# An antibody Fv against the helical face of a DUF721 protein

A tryptophan on one of the target's helices marked the site, with a methionine nearby and arginines, lysines and glutamates around them. The target was a DUF721 domain-containing protein from an Acidobacteriota bacterium, and the binder was an antibody Fv. All structures were computed, and each mutation's effect was inferred from those predictions, not measured.

Target sequence: MEPLSGVLFSLYRGSPQYGDWVVASLGAAWPGIVGERLAAECRPIRFRQSELVIAARDLGWAEALRGMKPRLLEKLRAATAGAVADLSVVVGGAGGGVP

Starting Fv: VH: QVQLKQSGPGLVQPSQSLSITCTVSGFSLTSYSVHWVRQSPGKGLEWLGVIRKDGKTYYNTPFTSRLSINKDNSKSQVFFKMNSLQSNDTAIYYCARTESKDSNVILYWGQGTLVTVSA VL: DILLTQSPVILSVSPGERVSFSCRASQSIDEVLHWYQQRTNGSPRLLIKYADDSMDGIPSRFSGSGSGTDFTLSINSVESEDIADYYCQQSLLPPFTFGAGTKLELK

Predicted complex (target, then binder):
């Protein structure tokens, strides 16, 4: 689950494209980070000020994700060497779950 | 110390309603969800529903038409009501709190309320 | 609904033996599986969360493993105080279902 390097997450810090880089990097490794079942039902869509926004397929999956927030943050902190410090969940945002 | 104390046991006749009050201490109902679970000889442990910290509820599908969970944050009380009880509703009913504010992992359980529905 | 199937229904072992409890999910739940112990006349007690994360105060003889659909709870040296019913529960997607349980007894 740790294919991402902490060096990579500090390399672009301060760039206006840093949030997009974080989202793309997490998206590429998403199943290995959050688990394959959960990854089929949500995706990262935005990152700003150490907060990751995750889009869930529907309200049921959004509530499931919110009920695992401490667990998900452990995984995201490990995968990004602490770059992700908080998360929030929205329903059906841009690039919602793929059937 | 986290505690969930339930109102006492009940004998219920068929088609009547069940009401249980879960009084909590050591935490705020505005910060934690409270789940309801029952345990019966026929079906074992069965998750019934949850009232979330914001007051929204989610009920297990077979119970959606007859289950109502409410709370009073200022009194630290959660109210469980189930209508139209039948003999297979005989069970021990539990209220329970999650391990942390943003979790569905149940850690603290009430003592249970034995509910008997006469045949 | 996600069905959890526990096996066997009853485990009969001698003190000091290793025992394993099986829980199988009807669909993948990643590691979102929790184990509870229930002694006679007691409320359920959370032993292990997220398949392998032991709770504070749980004896080290208890361990959990698994991911996806197959999960195991193990006691590496059974003690008489371990006589109880053991349940798995998933909390990935509501309803948060339980298995039917496995009864541990001593020979």
């Amino acid at each position: 689950m740790e294919p991402l390097s902490g060096v990579l997450f500090s390399l672009y810090r301060g760039s206006p494209q840093y949030g997009d880089w974080v989202v793309a990097s997490l998206g590429a490794a998403w199943p290995g980070i959050v688990g394959e079942r959960l990854a089929a039902e949500c995706r990262p869509i935005r990152f700003r000020q150490s907060e990751l926004v995750i889009a869930a397929r529907d309200l049921g999956w959004a509530e499931a994700l919110r009920g695992m927030k401490p667990r998900l943050l452990e995984k995201l902190r490990a995968a990004t060497a602490g770059a992700v410090a908080d998360l929030s969940v929205v329903v059906g945002g841009a690039g919602g779950g793929v059937p | 110390q986290v505690q969930l104390k339930q109102s006492g046991p009940g004998l219920v006749q068929p088609s009547q309603s069940l009401s249980i009050t879960c009084t909590v201490s050591g935490f705020s109902l505005t910060s934690y969800s409270v789940h309801w679970v029952r345990q019966s000889p026929g079906k074992g442990l069965e998750w019934l529903g949850v009232i979330r910290k914001d007051g929204k509820t989610y009920y297990n599908t077979p119970f959606t038409s007859r289950l109502s969970i409410n709370k009073d944050n200022s009194k630290s009380q959660v109210f469980f009501k189930m209508n139209s009880l039948q003999s297979n509703d005989t069970a021990i009913y539990y209220c329970a709190r999650t391990e942390s504010k943003d979790s569905n992992v149940i850690l603290y359980w009430g003592q249970g309320t034995l509910v008997t529905v006469s045949a | 609904d996600i069905l959890l199937t526990q096996s066997p229904v009853i485990l009969s072992v001698s003190p000091g033996e290793r025992v394993s409890f099986s829980c199988r999910a009807s669909q993948s739940i990643d590691e979102v599986l929790h184990w509870y112990q229930q002694r006679t006349n007691g409320s359920p007690r959370l032993l292990i969360k997220y398949a392998d994360d032991s709770m504070d105060g749980i004896p080290s003889r208890f361990s959990g493993s698994g991911s996806g659909t197959d999960f195991t709870l193990s006691i590496n040296s059974v003690e008489s105080e371990d006589i109880a019913d053991y349940y798995c529960q998933q909390s990935l997607l509501p309803p948060f279902t339980f298995g039917a349980g496995t009864k541990l007894e001593l020979k």

Binder residues carry H: or L: for the heavy or light chain and are numbered sequentially along each chain, without an antibody numbering scheme. Target residues have no prefix. Each variant was built on the best design so far, called the parent, and compared with it.

In the starting model, CDR-L3 covered the tryptophan, W61, and reached the methionine, M68. CDR-L1 met G35 to L38 as well as M68, R71 and K75, while CDR-L2 lay against R71. The heavy chain touched E63, G67 and K69.

## The light chain at R71 and W61

L:Y50F removed the hydroxyl from a CDR-L2 tyrosine that rested against R71. The interaction between the target and this variant was predicted to suffer. The phenylalanine still met R71, and L:L93 picked up G60, so the contacts did not explain the decline. The hydroxyl may have suited the polar surroundings of the arginine.

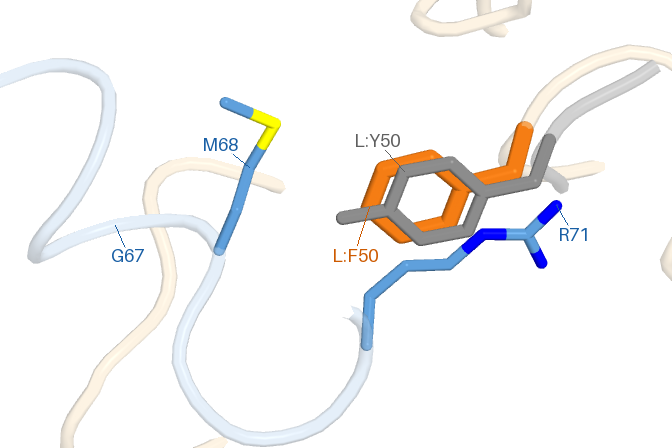
L:Y50F near G67, M68 and R71, with the old side chain in gray, the new one in orange and target residues in blue. Here and below, any dashes link polar atoms that lie close in one sampled model; the text counts only contacts that most of the models share.

L:L93F and L:P94K came together in CDR-L3, where the leucine touched W61 and the proline had no lasting contact. With both mutations, the binder's engagement with the target was likely to be enhanced, and the variant became the parent. L:F93 spanned R37 and W61, and L:K94 formed a salt bridge with E63, although L:Q27 and L:S28 lost contacts with R37. An aromatic ring can lie against both arginine and tryptophan, and lysine complements glutamate, so either mutation could have contributed.

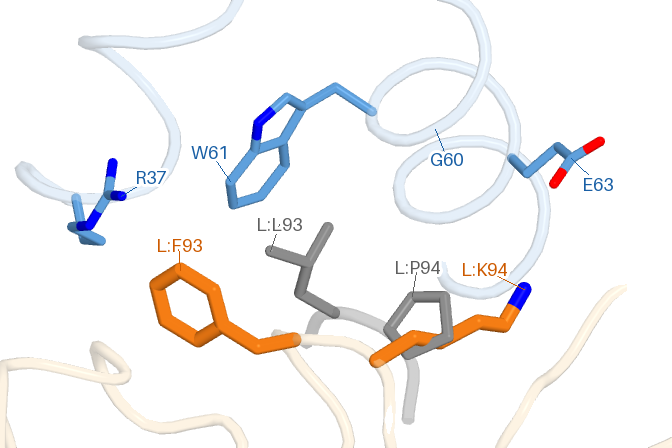
L:L93F and L:P94K with R37, G60, W61 and E63.

L:Y50G removed the whole side chain that lay against R71. Carrying it, the binder was predicted to be much weaker than the parent, and it could not be placed reliably on the target. Glycine offers no surface to an arginine and loosens the backbone. Together with the phenylalanine result, this suggested that both ring and hydroxyl were useful.

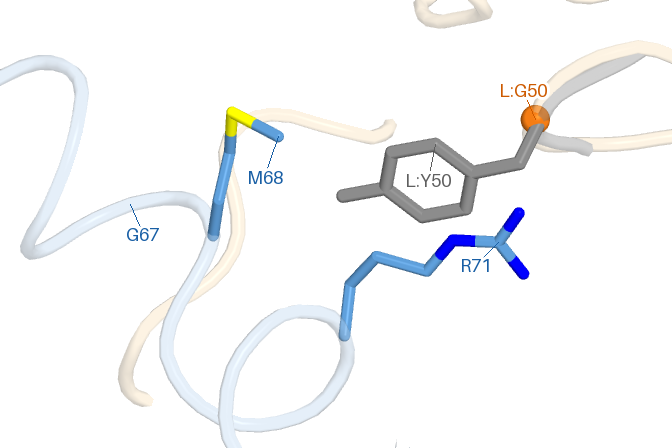
L:Y50G laid onto the parent's pose, beside G67, M68 and R71.

## CDR-H3 and the M68 patch

H:D102R and H:S103N altered neighbouring CDR-H3 residues: the aspartate touched K69 and P70, and the serine only grazed G67. In predicted binding, the variant was severely impaired, and no dependable complex emerged. Replacing an acid with an arginine near K69 could have caused repulsion, but the asparagine might equally have disturbed the loop.

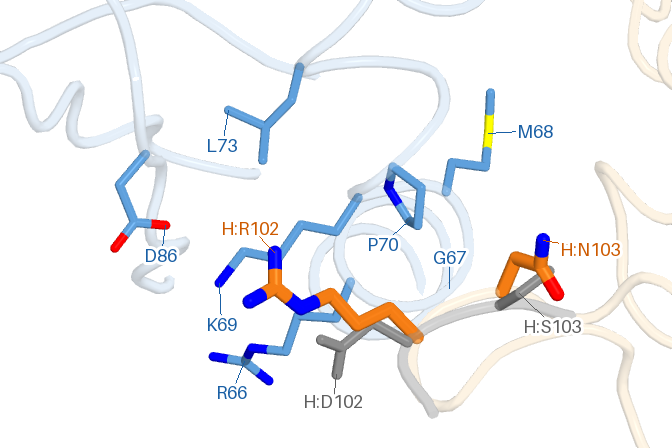
H:D102R and H:S103N laid onto the parent's pose, near R66, G67, K69 and P70.

L:V32Y put a large aromatic residue in place of a CDR-L1 valine that touched M68. Relative to the parent, it was likely detrimental to binding. The tyrosine kept M68 and also reached L38, so wider contact did not mean a better design. The space may have suited a compact side chain.

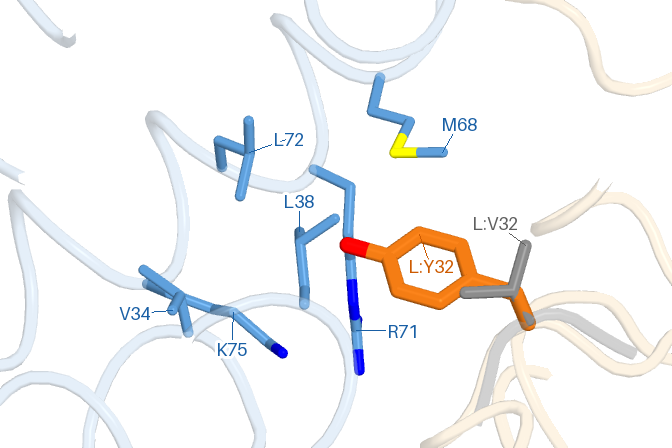
L:V32Y among V34, L38, M68 and R71.

## CDR-L3 and CDR-L1 around R37

L:L92V shortened a CDR-L3 leucine that sat against R37 and W61. The modelled interaction with the target suffered greatly. The valine retained W61 but no longer reached R37. Although both residues are hydrophobic, valine branches closer to the backbone and probably could not fill the same space.

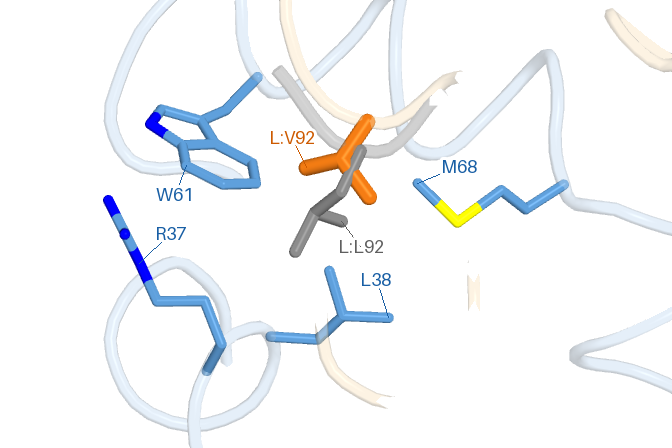
L:L92V with R37, L38, W61 and M68.

L:S28D added a negative charge to CDR-L1, where the serine just brushed R37. With this mutation, engagement was expected to be roughly preserved, and the parent was kept. The aspartate lay against R37 and formed a salt bridge with it, L:D53 paired with R71, and L:F93 reached A64. Meanwhile L:D30 gained side-by-side contact with L38 but lost G35 and its hydrogen bonds to the backbone of E36 and R37. These gains and losses may have cancelled.

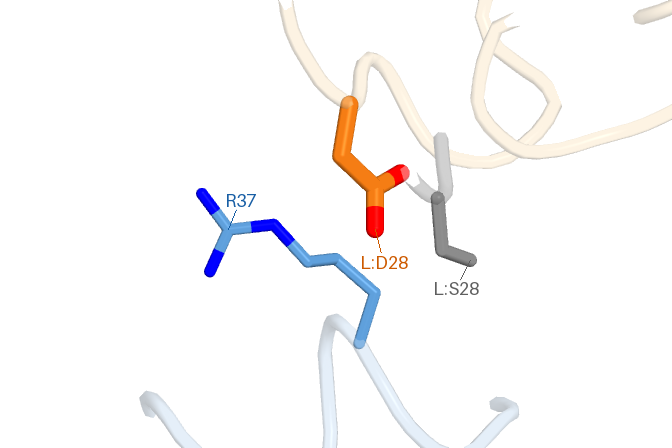
L:S28D beside R37.

## CDR-H3 and CDR-L3 along the W61 helix

H:D102Q and H:S103N replaced the aspartate against K69 and P70 and the serine at the edge of G67. Carrying this pair, the binder was probably far weaker than the parent. The glutamine only skimmed E63, R66 and G67. The new asparagine took up contact with G67, while H:N104 lost both its contact and its backbone hydrogen bond there. New light-chain contacts with G67, M68 and R71 evidently did not compensate. Since glutamine is neutral, repulsion could not explain both CDR-H3 pairs. Each removed the aspartate and introduced H:N103, and either change could have been responsible.

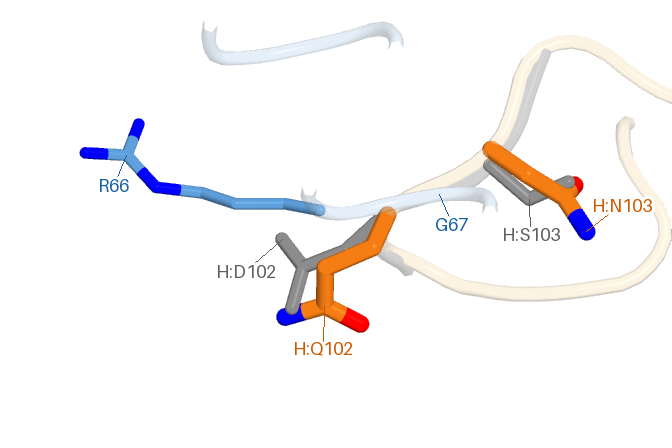
H:D102Q and H:S103N near R66 and G67, with the parent laid onto the variant's pose.

L:L92F and L:F93S changed the adjacent CDR-L3 residues that both covered R37 and W61. Binding-wise, the variant was predicted to be badly impaired, and its position on the target was uncertain. A ring may have crowded position 92, or serine may have left W61 poorly covered. The pair did not distinguish these possibilities.

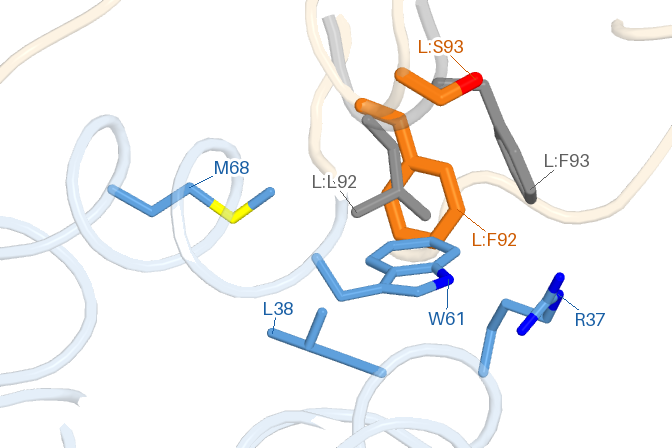
L:L92F and L:F93S with R37, L38, W61 and M68.

H:N104D exchanged an amide for a carboxylate at a CDR-H3 residue that lay against G67 and made a backbone-to-backbone hydrogen bond with it. The mutation was likely beneficial for binding, and this variant became the parent. The aspartate kept the same contacts, which therefore did not explain the gain. A negative charge of nearly unchanged shape may have suited a helix bearing R66, K69 and R71.

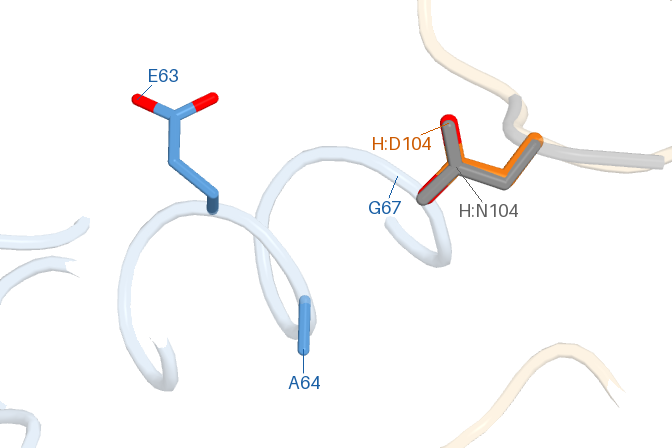
H:N104D near E63, A64 and G67.

## Around R71, M68 and E63

L:E31M replaced a CDR-L1 glutamate that rested on R71 and formed salt bridges with R71 and K75. The interaction with the target was computed to suffer. Methionine made only glancing contact with R71. Elsewhere, H:R52 lost its salt bridge with E63 and L:L92 lost M68. The position apparently needed an acid to match the basic pair, and a side chain of similar length was no substitute.

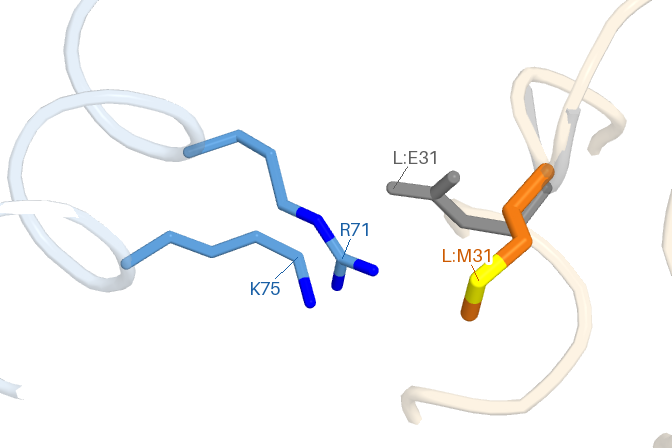
L:E31M facing R71 and K75.

H:K56R exchanged one basic residue for another at a CDR-H2 position with no persistent target contact. The binder's engagement was likely to be about preserved, and the mutation was not carried forward. The arginine formed a salt bridge with E63. That glutamate already had a partner in H:R52, which may be why another added little.

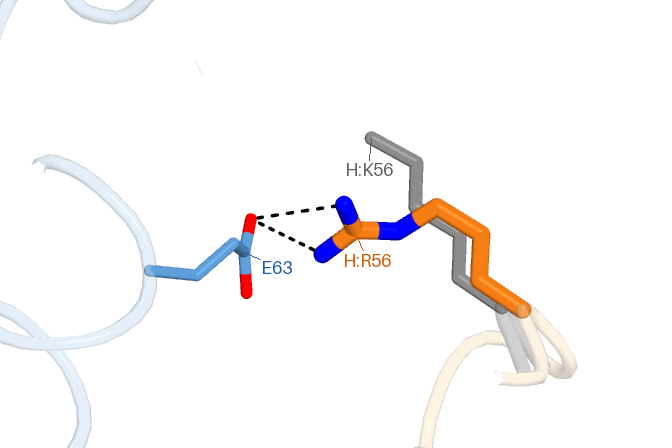
H:K56R beside E63.

L:V32P introduced proline in place of the valine against M68. The resulting binder was predicted to be weaker than the parent. Proline still touched M68 and L:D53 gained a salt bridge with R71, but L:E31 no longer lay against R71 and L:L92 lost M68. Proline's constrained backbone may have shifted the loop. With tyrosine also disfavoured, the position seemed sensitive to shape as well as size.

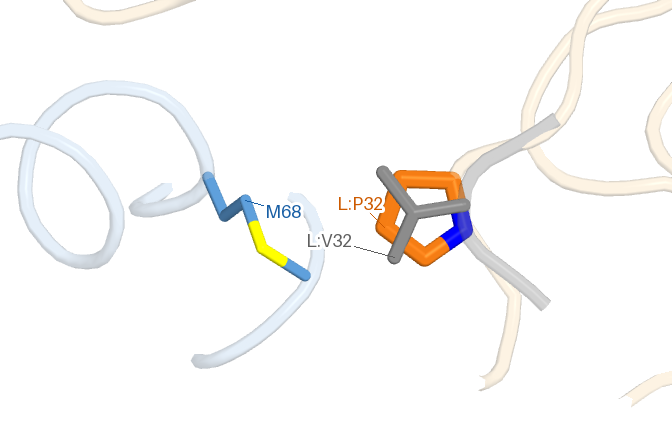
L:V32P against M68.

H:R52K and H:K56R swapped the basic residues of CDR-H2, of which only H:R52 had been paired with E63. In predicted binding, the variant was essentially unchanged, and the parent stayed. Both H:K52 and H:R56 formed salt bridges with E63, suggesting that this glutamate accepted positive charge in more than one arrangement.

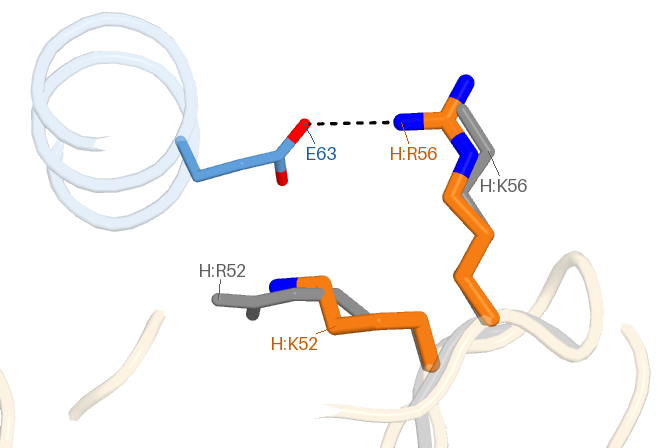
H:R52K and H:K56R around E63.

H:R52K and L:F93L combined a change at the E63 salt bridge with a return to leucine where phenylalanine covered R37 and W61. Relative to the parent, the pair was likely about neutral for binding, and it was not adopted. The lysine hardly reached E63, the leucine kept only W61, and L:L92 lost R37 and M68. In exchange, H:Y58 met E63, while L:Q27 and L:S28 hydrogen-bonded to R37. Those contacts may have compensated, and the result cautioned against crediting the earlier CDR-L3 gain to phenylalanine alone.

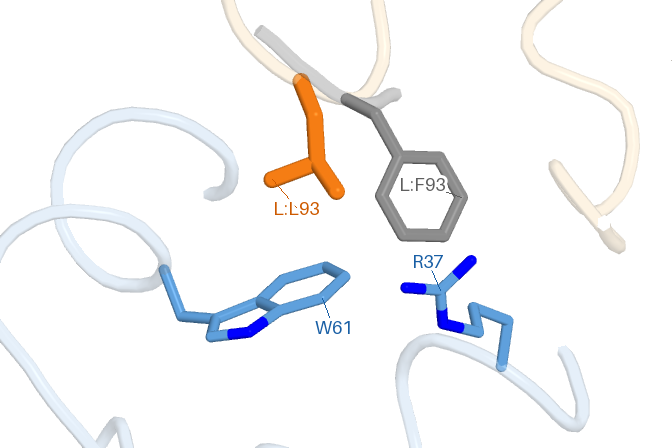
L:F93L with R37 and W61.

## The whole interface

The best design carried L:L93F, L:P94K and H:N104D. It was predicted to bind far better than the starting Fv, with a confidently modelled interface. The salt bridge from L:K94 to E63 was not among its steady contacts, and L:D53 sat close to the like-charged E74.

Final Fv: VH: QVQLKQSGPGLVQPSQSLSITCTVSGFSLTSYSVHWVRQSPGKGLEWLGVIRKDGKTYYNTPFTSRLSINKDNSKSQVFFKMNSLQSNDTAIYYCARTESKDSDVILYWGQGTLVTVSA VL: DILLTQSPVILSVSPGERVSFSCRASQSIDEVLHWYQQRTNGSPRLLIKYADDSMDGIPSRFSGSGSGTDFTLSINSVESEDIADYYCQQSLFKPFTFGAGTKLELK

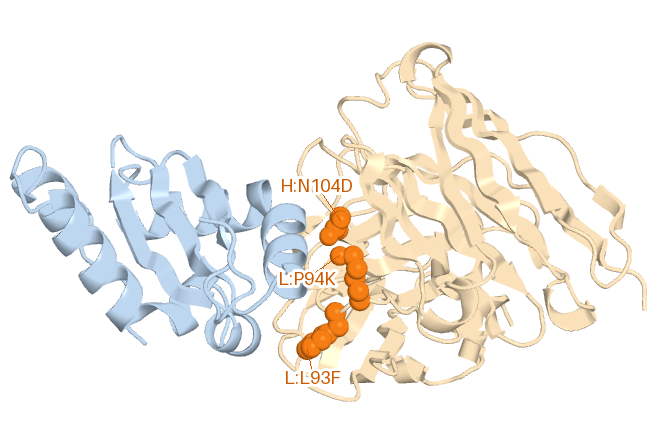
The final complex, with the target in pale blue, the binder in pale orange and side chains that differ from the start as orange spheres.

The predictions favoured a closely fitted hydrophobic centre over W61, M68 and the flank of R37. That meant leucine at L:92, valine at L:32, and phenylalanine or, in one pairing, leucine at L:93. Around this centre they favoured tyrosine at L:50 against R71, glutamate at L:31 for R71 and K75, and aspartate at H:104 beside G67. L:D30 bonded to the backbone from E36 to L38, though it was never mutated. A basic CDR-H2 residue usually met E63, with some freedom in its arrangement.

The predictions argued against shortening L:L92, putting tyrosine or proline at L:32, trimming L:Y50, removing the charge of L:E31, and replacing H:D102 and H:S103 together. Extra salt bridges to R37 or E63 from L:28 or H:56 brought no clear predicted gain.